Target, the 16S rRNA (guanine(966)-N(2))-methyltransferase RsmD from the FCB group: MRIITGALKGRVVPFDNQAFGNAATTSGRAKEAAFTMMGADLSGLSFLDLFACSGQIGLEAFSRGAEVLMCETERHRYEFIASIIQKWDLGDRICVHHGSAEKLLLSLSTEGTVFDIIFLDPPYHVQVDDRPLVEKVFSELDQSTILSNDTTVMVQHAHSVVLPRSGQNLVMVKRKQYGDTVFSAYKPSSKYDLDFNR

Starting nanobody: QVQLVESGGGLVQPGGSLRLSCAASGFTLSDYHMSWVRQAPGEGFEWVSSIGYNGNTLDGDSAKGRFTTSRDDAKNTLYLQMSNLQPEDTGVYYCATVLQRRFRDNEKSWGQGTQVTVSS

Co-folded model of the target and the binder:
Amino acid sequence: MRIITGALKGRVVPFDNQAFGNAATTSGRAKEAAFTMMGADLSGLSFLDLFACSGQIGLEAFSRGAEVLMCETERHRYEFIASIIQKWDLGDRICVHHGSAEKLLLSLSTEGTVFDIIFLDPPYHVQVDDRPLVEKVFSELDQSTILSNDTTVMVQHAHSVVLPRSGQNLVMVKRKQYGDTVFSAYKPSSKYDLDFNR
Amino acid sequence: QVQLVESGGGLVQPGGSLRLSCAASGFTLSDYHMSWVRQAPGEGFEWVSSIGYNGNTLDGDSAKGRFTTSRDDAKNTLYLQMSNLQPEDTGVYYCATVLQRRFRDNEKSWGQGTQVTVSS
């Protein structure tokens, strides 16, 4: 997978999906579509990639100027991403956390850390209480303390998964479908409420 | 100049209640994630609770069911209502925030703390 835009443009992430647990690779087309929605220049923004897999999304965001934190629970994928950060000498404004998204979100809450963009692409086949994992993680973010009034939550999910137009604290502002894949962008609903009385 | 000032601590008997306040100046408190943190004598820092920009709260295990975090936006003040206090709740209570919207190299802004002592 090739980095499309920014400081790392043209570099190839040598991820072998078969060797790293047969995780479905986000296609170059899907990655391009996601960044068309998020923008070509992310300078000055902080970016959280909660289900990093190969690191394609996080590395692309970093290439576009973002400060990036990635989360990956599978040790071999985590080590692969860490090795890329080291081999490419990317510095300390990009890092990868080995652990679950749930535990990282709790840690970020206790530290008071927030992000400008949070990207969710949990594996489509994983179920929790007979529901897709993406629904559980969206609900956790919607009820979390790590959002600011400027945060964008970008969710990649299967077409068959119906996410709410509004959660308790997030409202869908854009939805685009590419084949069987949907990108849903959410913003804090209180931002609209705060602007109401101007 | 950013400033956080905690108050409302004191000596209370076991089972008692206290309300802590954290007055903020130099920034709009409701635009930020705010937290309560405590330090018992000889111990490290323990996260007590957090409140997000939207009023959502997350409580630590020690706070669940006994402590309530809230804020008054008009007074730019954060509160911790504590009930059923026990000796293990003794310590210095701080309010804290991260004003930088970055996950790395952030410096926490802290108040001076307010002492809570629970003893007969």
């Amino acid at each position: 997978m090739r980095i499309i835009t920014g400081a790392l443009k043209g570099r190839v992430v040598p991820f072998d999906n078969q060797a790293f647990g047969n995780a479905a690779t986000t296609s170059g087309r899907a990655k391009e579509a996601a960044f068309t929605m998020m923008g070509a220049d992310l300078s000055g923004l902080s970016f959280l990639d909660l289900f990093a897999c190969s690191g394609q999304i996080g590395l692309e965001a970093f290439s576009r100027g973002a400060e990036v934190l990635m989360c990956e629970t599978e040790r071999h994928r985590y080590e692969f991403i860490a090795s890329i950060i080291q081999k490419w000498d990317l510095g300390d404004r990009i890092c990868v956390h080995h652990g679950s998204a749930e535990k990282l979100l709790l840690s970020l809450s206790t530290e008071g850390t927030v992000f400008d963009i949070i990207f969710l692409d949990p594996p489509y086949h994983v179920q929790v209480d007979d529901r897709p994992l993406v629904e559980k993680v969206f609900s956790e973010l919607d009820q979390s303390t790590i959002l600011s009034n400027d945060t964008t939550v970008m969710v990649q999910h299967a077409h068959s998964v119906v996410l709410p137009r509004s959660g308790q604290n997030l409202v869908m502002v854009k939805r685009k479908q590419y084949g069987d894949t949907v990108f849903s962008a959410y913003k804090p609903s209180s931002k609209y409420d705060l602007d109401f009385n101007r | 100049q950013v400033q956080l000032v905690e108050s409302g601590g004191g000596l209370v008997q076991p089972g008692g209640s206290l309300r802590l306040s954290c007055a903020a100046s130099g920034f709009t408190l409701s635009d930020y994630h705010m937290s309560w943190v405590r330090q018992a004598p000889g111990e490290g820092f323990e996260w007590v609770s957090s409140i997000g920009y939207n009023g959502n709260t997350l409580d630590g295990d020690s706070a669940k069911g006994r402590f309530t975090t809230s804020r008054d936006d008009a007074k730019n003040t954060l509160y911790l209502q504590m009930s059923n206090l026990q000796p293990e709740d003794t310590g210095v209570y701080y309010c804290a925030t991260v004003l930088q919207r970055r996950f790395r190299d952030n410096e926490k802004s802290w108040g001076q703390g307010t002492q809570v002592t629970v003893s007969s």

The site on RsmD spans a strand around Glu67, the helix and loop from Leu106 to Phe115, and the stretch from Asp142 to Asn149. The nanobody's CDR3 covers the strand, while CDR2 lies mainly along the last stretch. All structures and binding outcomes here are computed predictions, not measurements. Numbering is sequential along each chain, and residues belong to the binder unless assigned to the target, RsmD. Each trial modifies the incumbent, the best design so far.

## Trial 1

Asn54 to Ser is paired with Asp105 to Glu. Asn54 hydrogen-bonds to target Asn169, and Asp105 lies near the like-charged target Asp92. This variant is predicted to bind more weakly than the incumbent. No reliable pose emerges, but serine may reach too little of the surface, and glutamate keeps the negative charge.

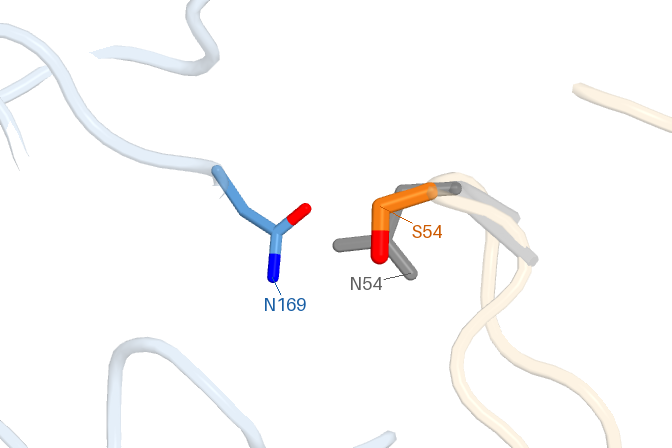
Asn54 to Ser beside target Asn169, with the old side chain gray, the new one orange and the target blue. Here and below, any dashes link polar atoms that lie close in one sampled model; the text counts only contacts that most of the models share.

## Trial 2

Asn56 to Asp accompanies Arg101 to Leu. Asn56 hydrogen-bonds to the backbone of target Asp142 and Gln143, while Arg101 forms a salt bridge with target Asp150. The predicted effect is unfavorable. The variant's placement is uncertain, though aspartate, which cannot donate side-chain hydrogen bonds, plausibly suits that backbone poorly.

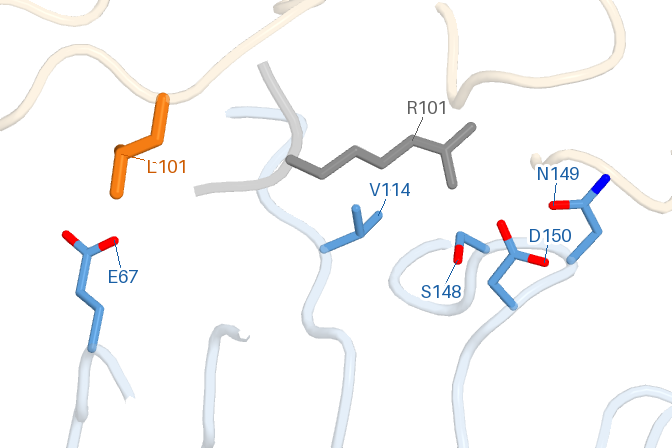
Arg101 to Leu, overlaid on the earlier pose, near target Val114, Ser148 and Asp150.

## Trial 3

The mutations are Gly52 to Ser and Arg102 to Tyr. Gly52 grazes target Thr145, and Arg102 rests against target Gly44 and Glu67. Modelled binding deteriorates. With no dependable pose, crowding at position 52 is only a possible cause.

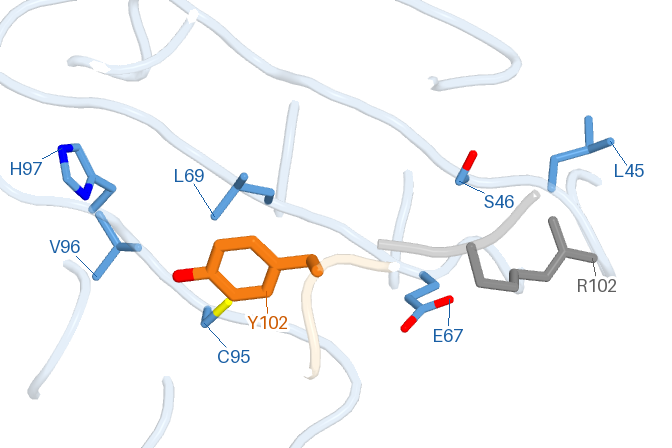
Arg102 to Tyr, overlaid on the earlier pose, near target Ser46, Glu67 and Leu69.

## Trial 4

Ser50 to Glu joins Phe103 to Leu. Ser50 hydrogen-bonds to the backbone of target Ser109, and Phe103 lies against target Glu67, Val68, Leu69, Cys95 and Phe115. The pair is a predicted downgrade. The complex is poorly defined, but a longer, charged glutamate may fit badly against the target helix.

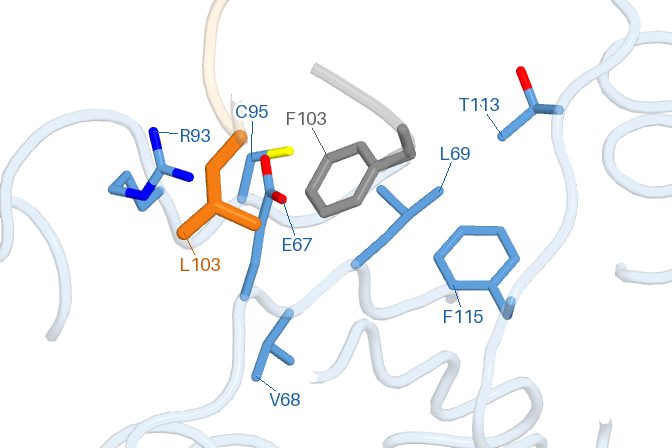
Phe103 to Leu, overlaid on the earlier pose, near target Val68, Leu69 and Phe115.

## Trial 5

Tyr53 to Phe comes with Arg102 to Glu. Tyr53 contacts target Leu147, Ser148, Asn149 and Pro188, and Arg102 adjoins target Glu67. This binder is expected to bind more weakly than the incumbent. It cannot be placed reliably, although repulsion between the two glutamates is a plausible contributor.

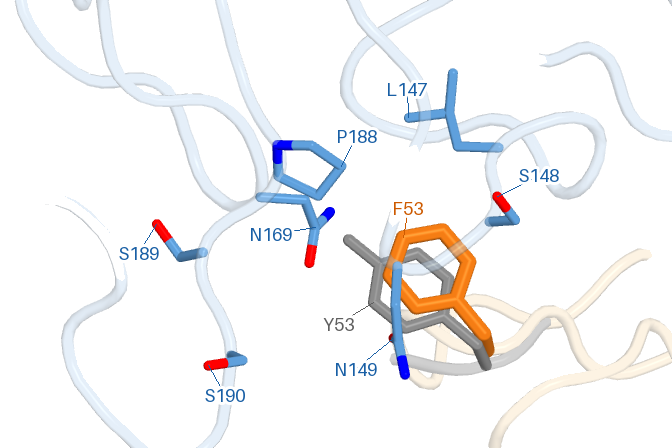
Tyr53 to Phe beside target Leu147, Asn149 and Pro188.

## Trial 6

Tyr53 to Arg alters the same CDR2 contact, and Val98 to Pro replaces a residue that brushes target Glu111 and Gly112. The computed effect is unfavorable, so the starting design remains the incumbent. Proline might distort the base of CDR3, but no trustworthy pose supports an explanation.

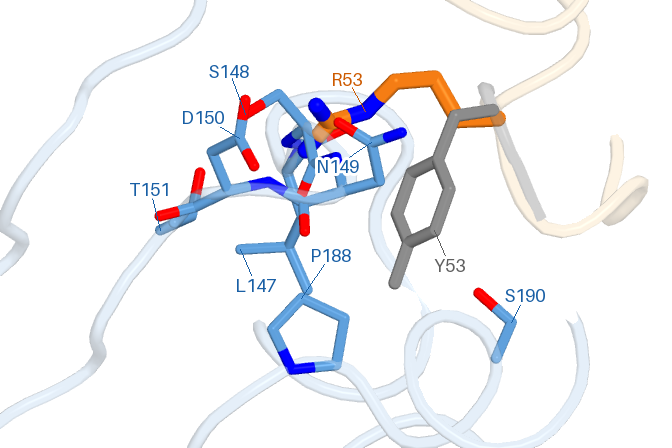
Tyr53 to Arg, overlaid on the earlier pose, near target Leu147, Asp150 and Pro188.

## Trial 7

Phe103 to Leu is combined with Arg104 to Phe. Phe103 covers the patch around target Val68 and Phe115, while Arg104 hydrogen-bonds to the backbone of target Asp92. Predicted binding improves greatly, and this variant becomes the incumbent.

Leu103 keeps most of the patch, and Phe104 settles against target Glu67, Arg93, Ile94 and Cys95. Both hydrogen-bond through their backbones to target Glu67. Asp105 gains a salt bridge with target Arg93, although Arg101 and Lys108 lose hydrogen bonds. Adjacent hydrophobic side chains probably seat CDR3 more closely on the strands. Because Leu103 also appears in trial 4, Glu50 becomes the likelier liability there.

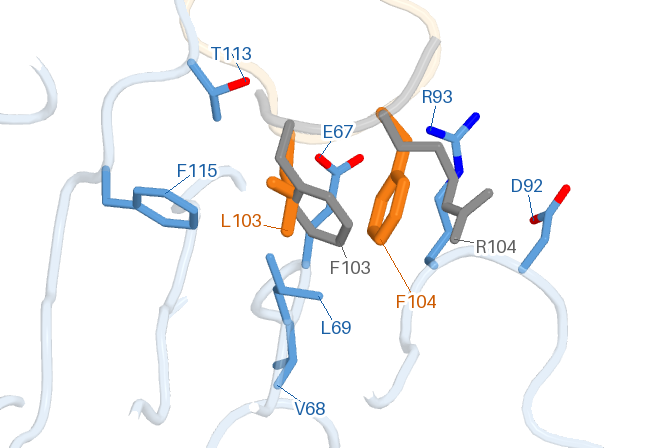
Phe103 to Leu and Arg104 to Phe beside target Glu67, Asp92, Arg93 and Phe115.

## Trial 8

Phe104 to Tyr and Asp105 to Tyr alter the ring lying on target Ile94 and Cys95 and the salt-bridge partner of target Arg93. Together they are a large predicted downgrade. No clear pose results, but the cost could come from burying a hydroxyl or removing the charge pair.

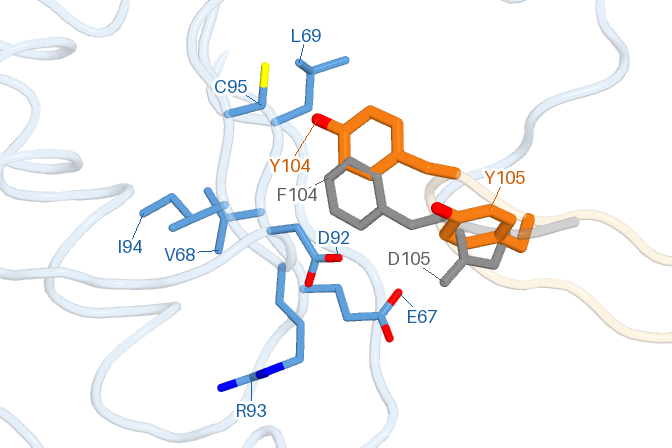
Phe104 to Tyr and Asp105 to Tyr near target Glu67, Arg93 and Cys95.

## Trial 9

Arg102 to Gly and Asp105 to Trp replace residues that form salt bridges with target Glu67 and Arg93, respectively. This variant is predicted to bind far more weakly than the incumbent. Its geometry is unresolved. As in trial 8, an aromatic replaces Asp105, suggesting that bulk or loss of charge there is costly.

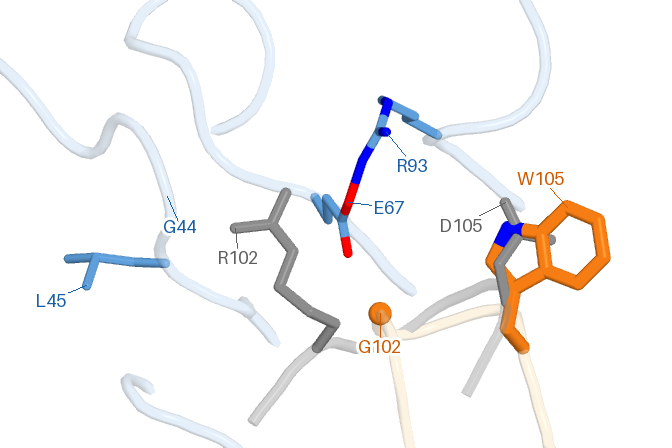
Arg102 to Gly and Asp105 to Trp near target Glu67 and Arg93.

## Trial 10

Gly52 to Asp accompanies Tyr53 to Asn. Gly52 skims target Thr145, and Tyr53 lies along target Leu147 to Asn149. The modelled effect is strongly unfavorable. The pose is again uncertain. Both replacements of Gly52 occur in losing variants, consistent with limited room, though neither is tested alone.

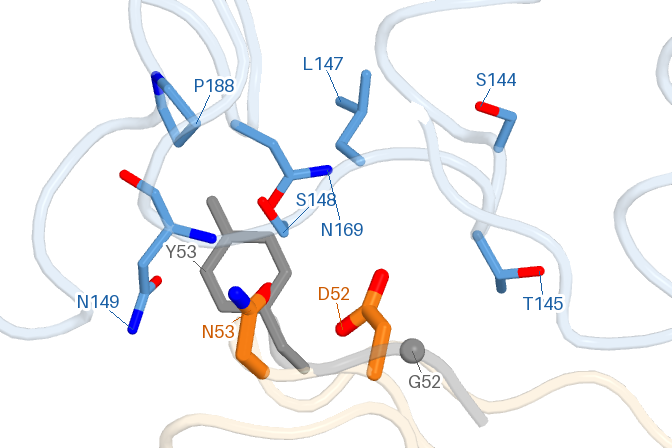
Gly52 to Asp and Tyr53 to Asn near target Thr145, Leu147 and Asn149.

## Trial 11

Tyr53 to Pro is paired with Asn106 to Lys. Tyr53 lies along target Leu147 to Asn149, whereas Asn106 has no stable partner. Computed binding improves, and both mutations are carried forward.

Pro53 contacts target Val114, Leu147 and Ser148. Lys106 hydrogen-bonds to target Thr113, and Asn56 gains a bond to target Asn169. Proline may stiffen CDR2 in a useful shape while lysine extends the reach of CDR3, but their contributions cannot be separated.

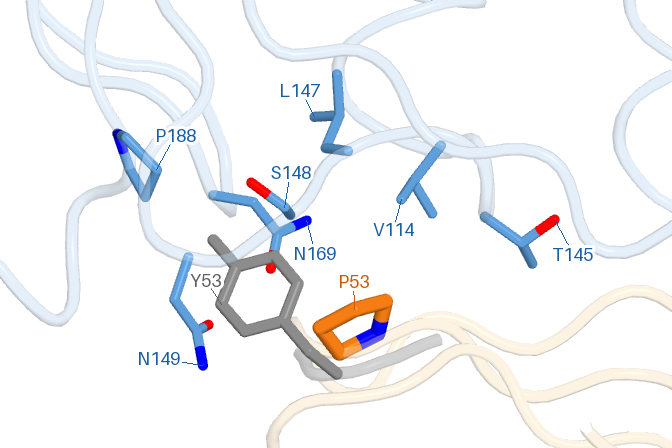
Tyr53 to Pro beside target Val114, Leu147 and Ser148.

## Trial 12

The mutations are Arg101 to Lys and Arg102 to Gly. Arg101 now only grazes target Gly44, Ser148 and Asp150, and Arg102 sits near the like-charged target Arg93. The pair is roughly neutral for predicted binding and is not retained.

Lys101 makes no lasting contact, and Gly102 just reaches target Glu67. Gln100 gains a hydrogen bond to the backbone of target Val114, while Ser50 and Phe104 lose bonds. These shifts may cancel, and neither arginine appears essential in this background.

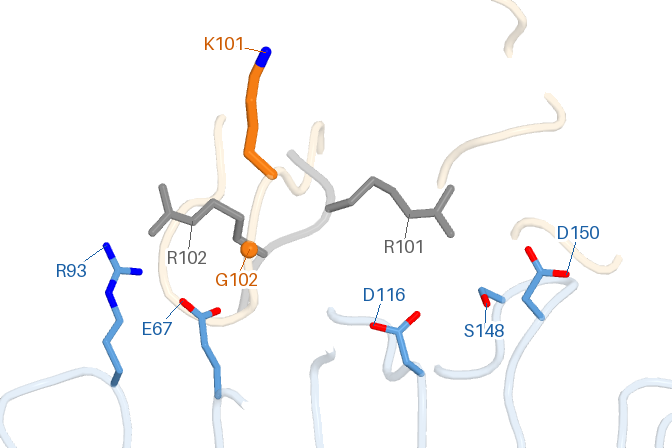
Arg101 to Lys and Arg102 to Gly near target Glu67, Arg93 and Asp150.

## Trial 13

Leu58 to Ala joins Arg101 to Lys. Leu58 leans on target Leu106, and Arg101 has only glancing contacts. This binder is predicted to bind more strongly than the incumbent and replaces it.

Ala58 lightly touches target Ser109 and Thr145, and Lys101 finds no steady partner. Elsewhere, His33, Trp47 and Asn56 gain packing against target Val114, Ser109 and Ser144, respectively, while Pro53 leaves target Leu147. The smaller alanine may let its neighbors approach the target, although that effect is not isolated.

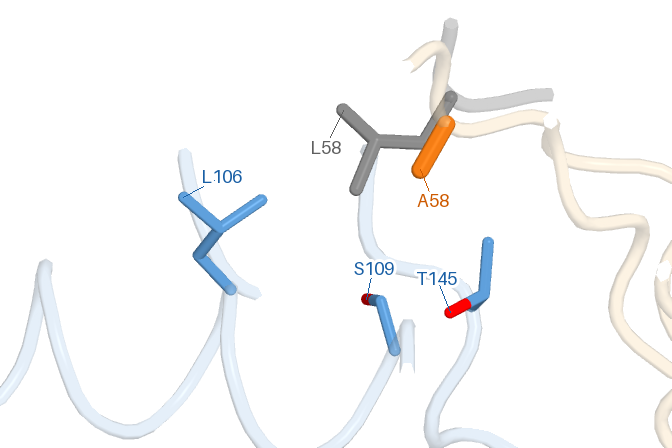
Leu58 to Ala beside target Leu106, Ser109 and Thr145.

## Trial 14

Ser50 to Gly comes with Asn56 to Asp. Ser50 hydrogen-bonds to the backbone of target Ser109, and Asn56 to target Asn169 and the backbone of target Asp142 through Ser144. The predicted effect is strongly unfavorable.

Gly50 merely brushes target Thr145. Asp56 keeps the bond to target Asn169, but both positions lose their bonds to the target backbone. As proposed in trial 2, backbone carbonyls probably need a donor that aspartate cannot supply.

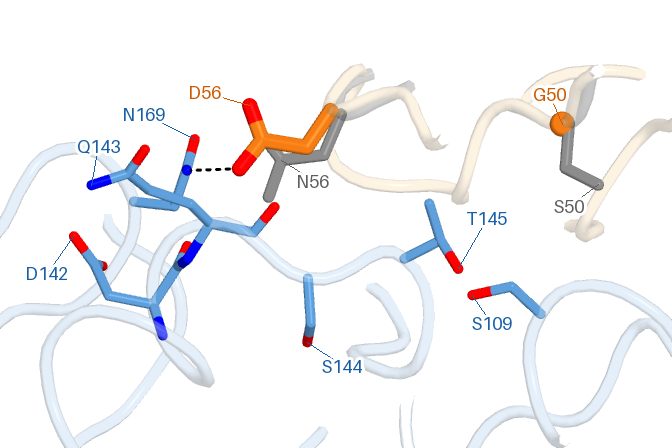
Ser50 to Gly and Asn56 to Asp near target Ser109, Gln143 and Asn169.

## Trial 15

Asn54 to Leu is combined with Leu99 to Arg. Asn54 loosely borders target Ser144, Leu147, Asn149 and Asn169, and Leu99 has no persistent contact. Modelled binding improves, making this variant the incumbent.

Leu54 nestles against target Leu147, Ser148, Asn149 and Pro188, the surface Tyr53 originally covered. Arg99 remains unengaged, but Val98 and Gln100 gain contacts with target Gly112 and Val114, while His33, Leu103 and Phe104 shed some packing. Filling the partly hydrophobic patch is a likely benefit, though Arg99 could act indirectly.

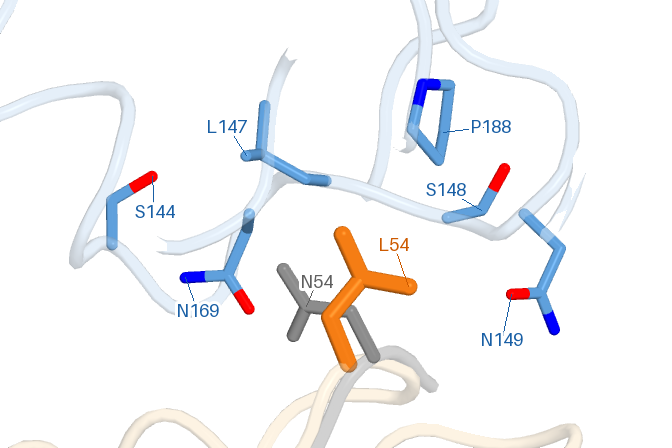
Asn54 to Leu beside target Leu147, Asn149 and Pro188.

## Trial 16

Pro53 to Tyr and Leu54 to Asn restore the starting residues. Pro53 contacts target Val114 and Ser148, and Leu54 covers the patch around target Leu147 and Pro188. The reversal is a predicted downgrade and is discarded.

Tyr53 keeps proline's partners, but Asn54 makes only marginal contact, and His33 loses its hold on target Ser109 and Thr145. This suggests that Pro53 and Leu54 together also help position CDR1.

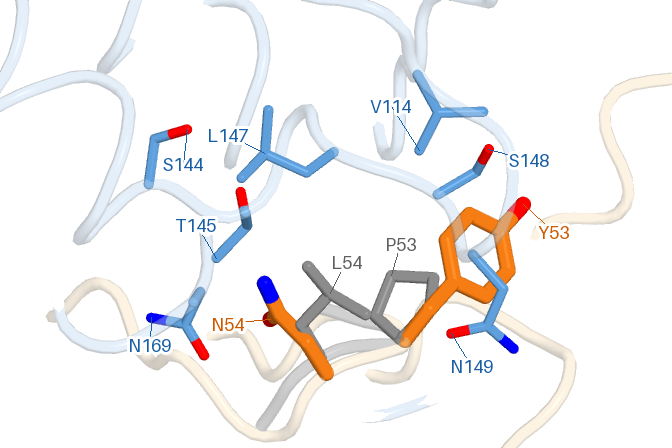
Pro53 to Tyr and Leu54 to Asn near target Val114, Leu147 and Ser148.

## What the target favors

The best design is that of trial 15: QVQLVESGGGLVQPGGSLRLSCAASGFTLSDYHMSWVRQAPGEGFEWVSSIGPLGNTADGDSAKGRFTTSRDDAKNTLYLQMSNLQPEDTGVYYCATVRQKRLFDKEKSWGQGTQVTVSS

It carries Pro53, Leu54, Ala58, Arg99, Lys101, Leu103, Phe104 and Lys106. Its interface is confidently modelled, and its predicted binding is far better than at the start.

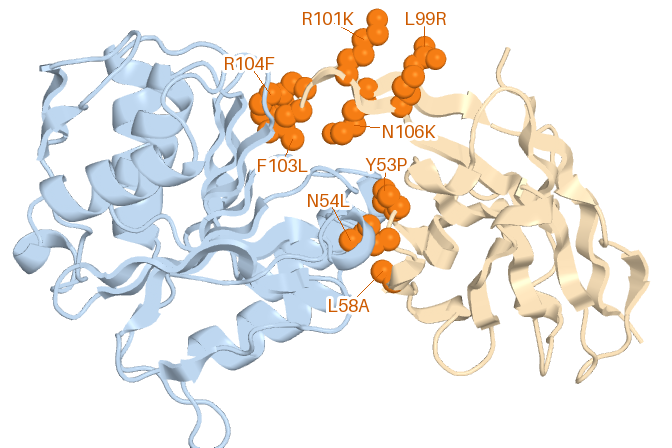
The final complex, with the target pale blue, the binder pale orange and side chains that differ from the start as orange spheres.

In CDR3, the predictions favor hydrophobic Leu103 and Phe104 over the target strands, with their backbones bonded to target Glu67, and a long donor at 106 reaching target Thr113. In CDR2, they favor proline at 53, leucine at 54, small residues at 52 and 58, and neutral donors at 50 and 56 facing the target backbone. His33 and Trp47, never mutated, support the interface around target Ser109, while positions 101 and 102 tolerate some change.

The predictions disfavor acidic residues at 50, 52, 56 and possibly 102, and large aromatics in place of Asp105. Because every trial pairs two mutations, these preferences for individual positions remain inferences.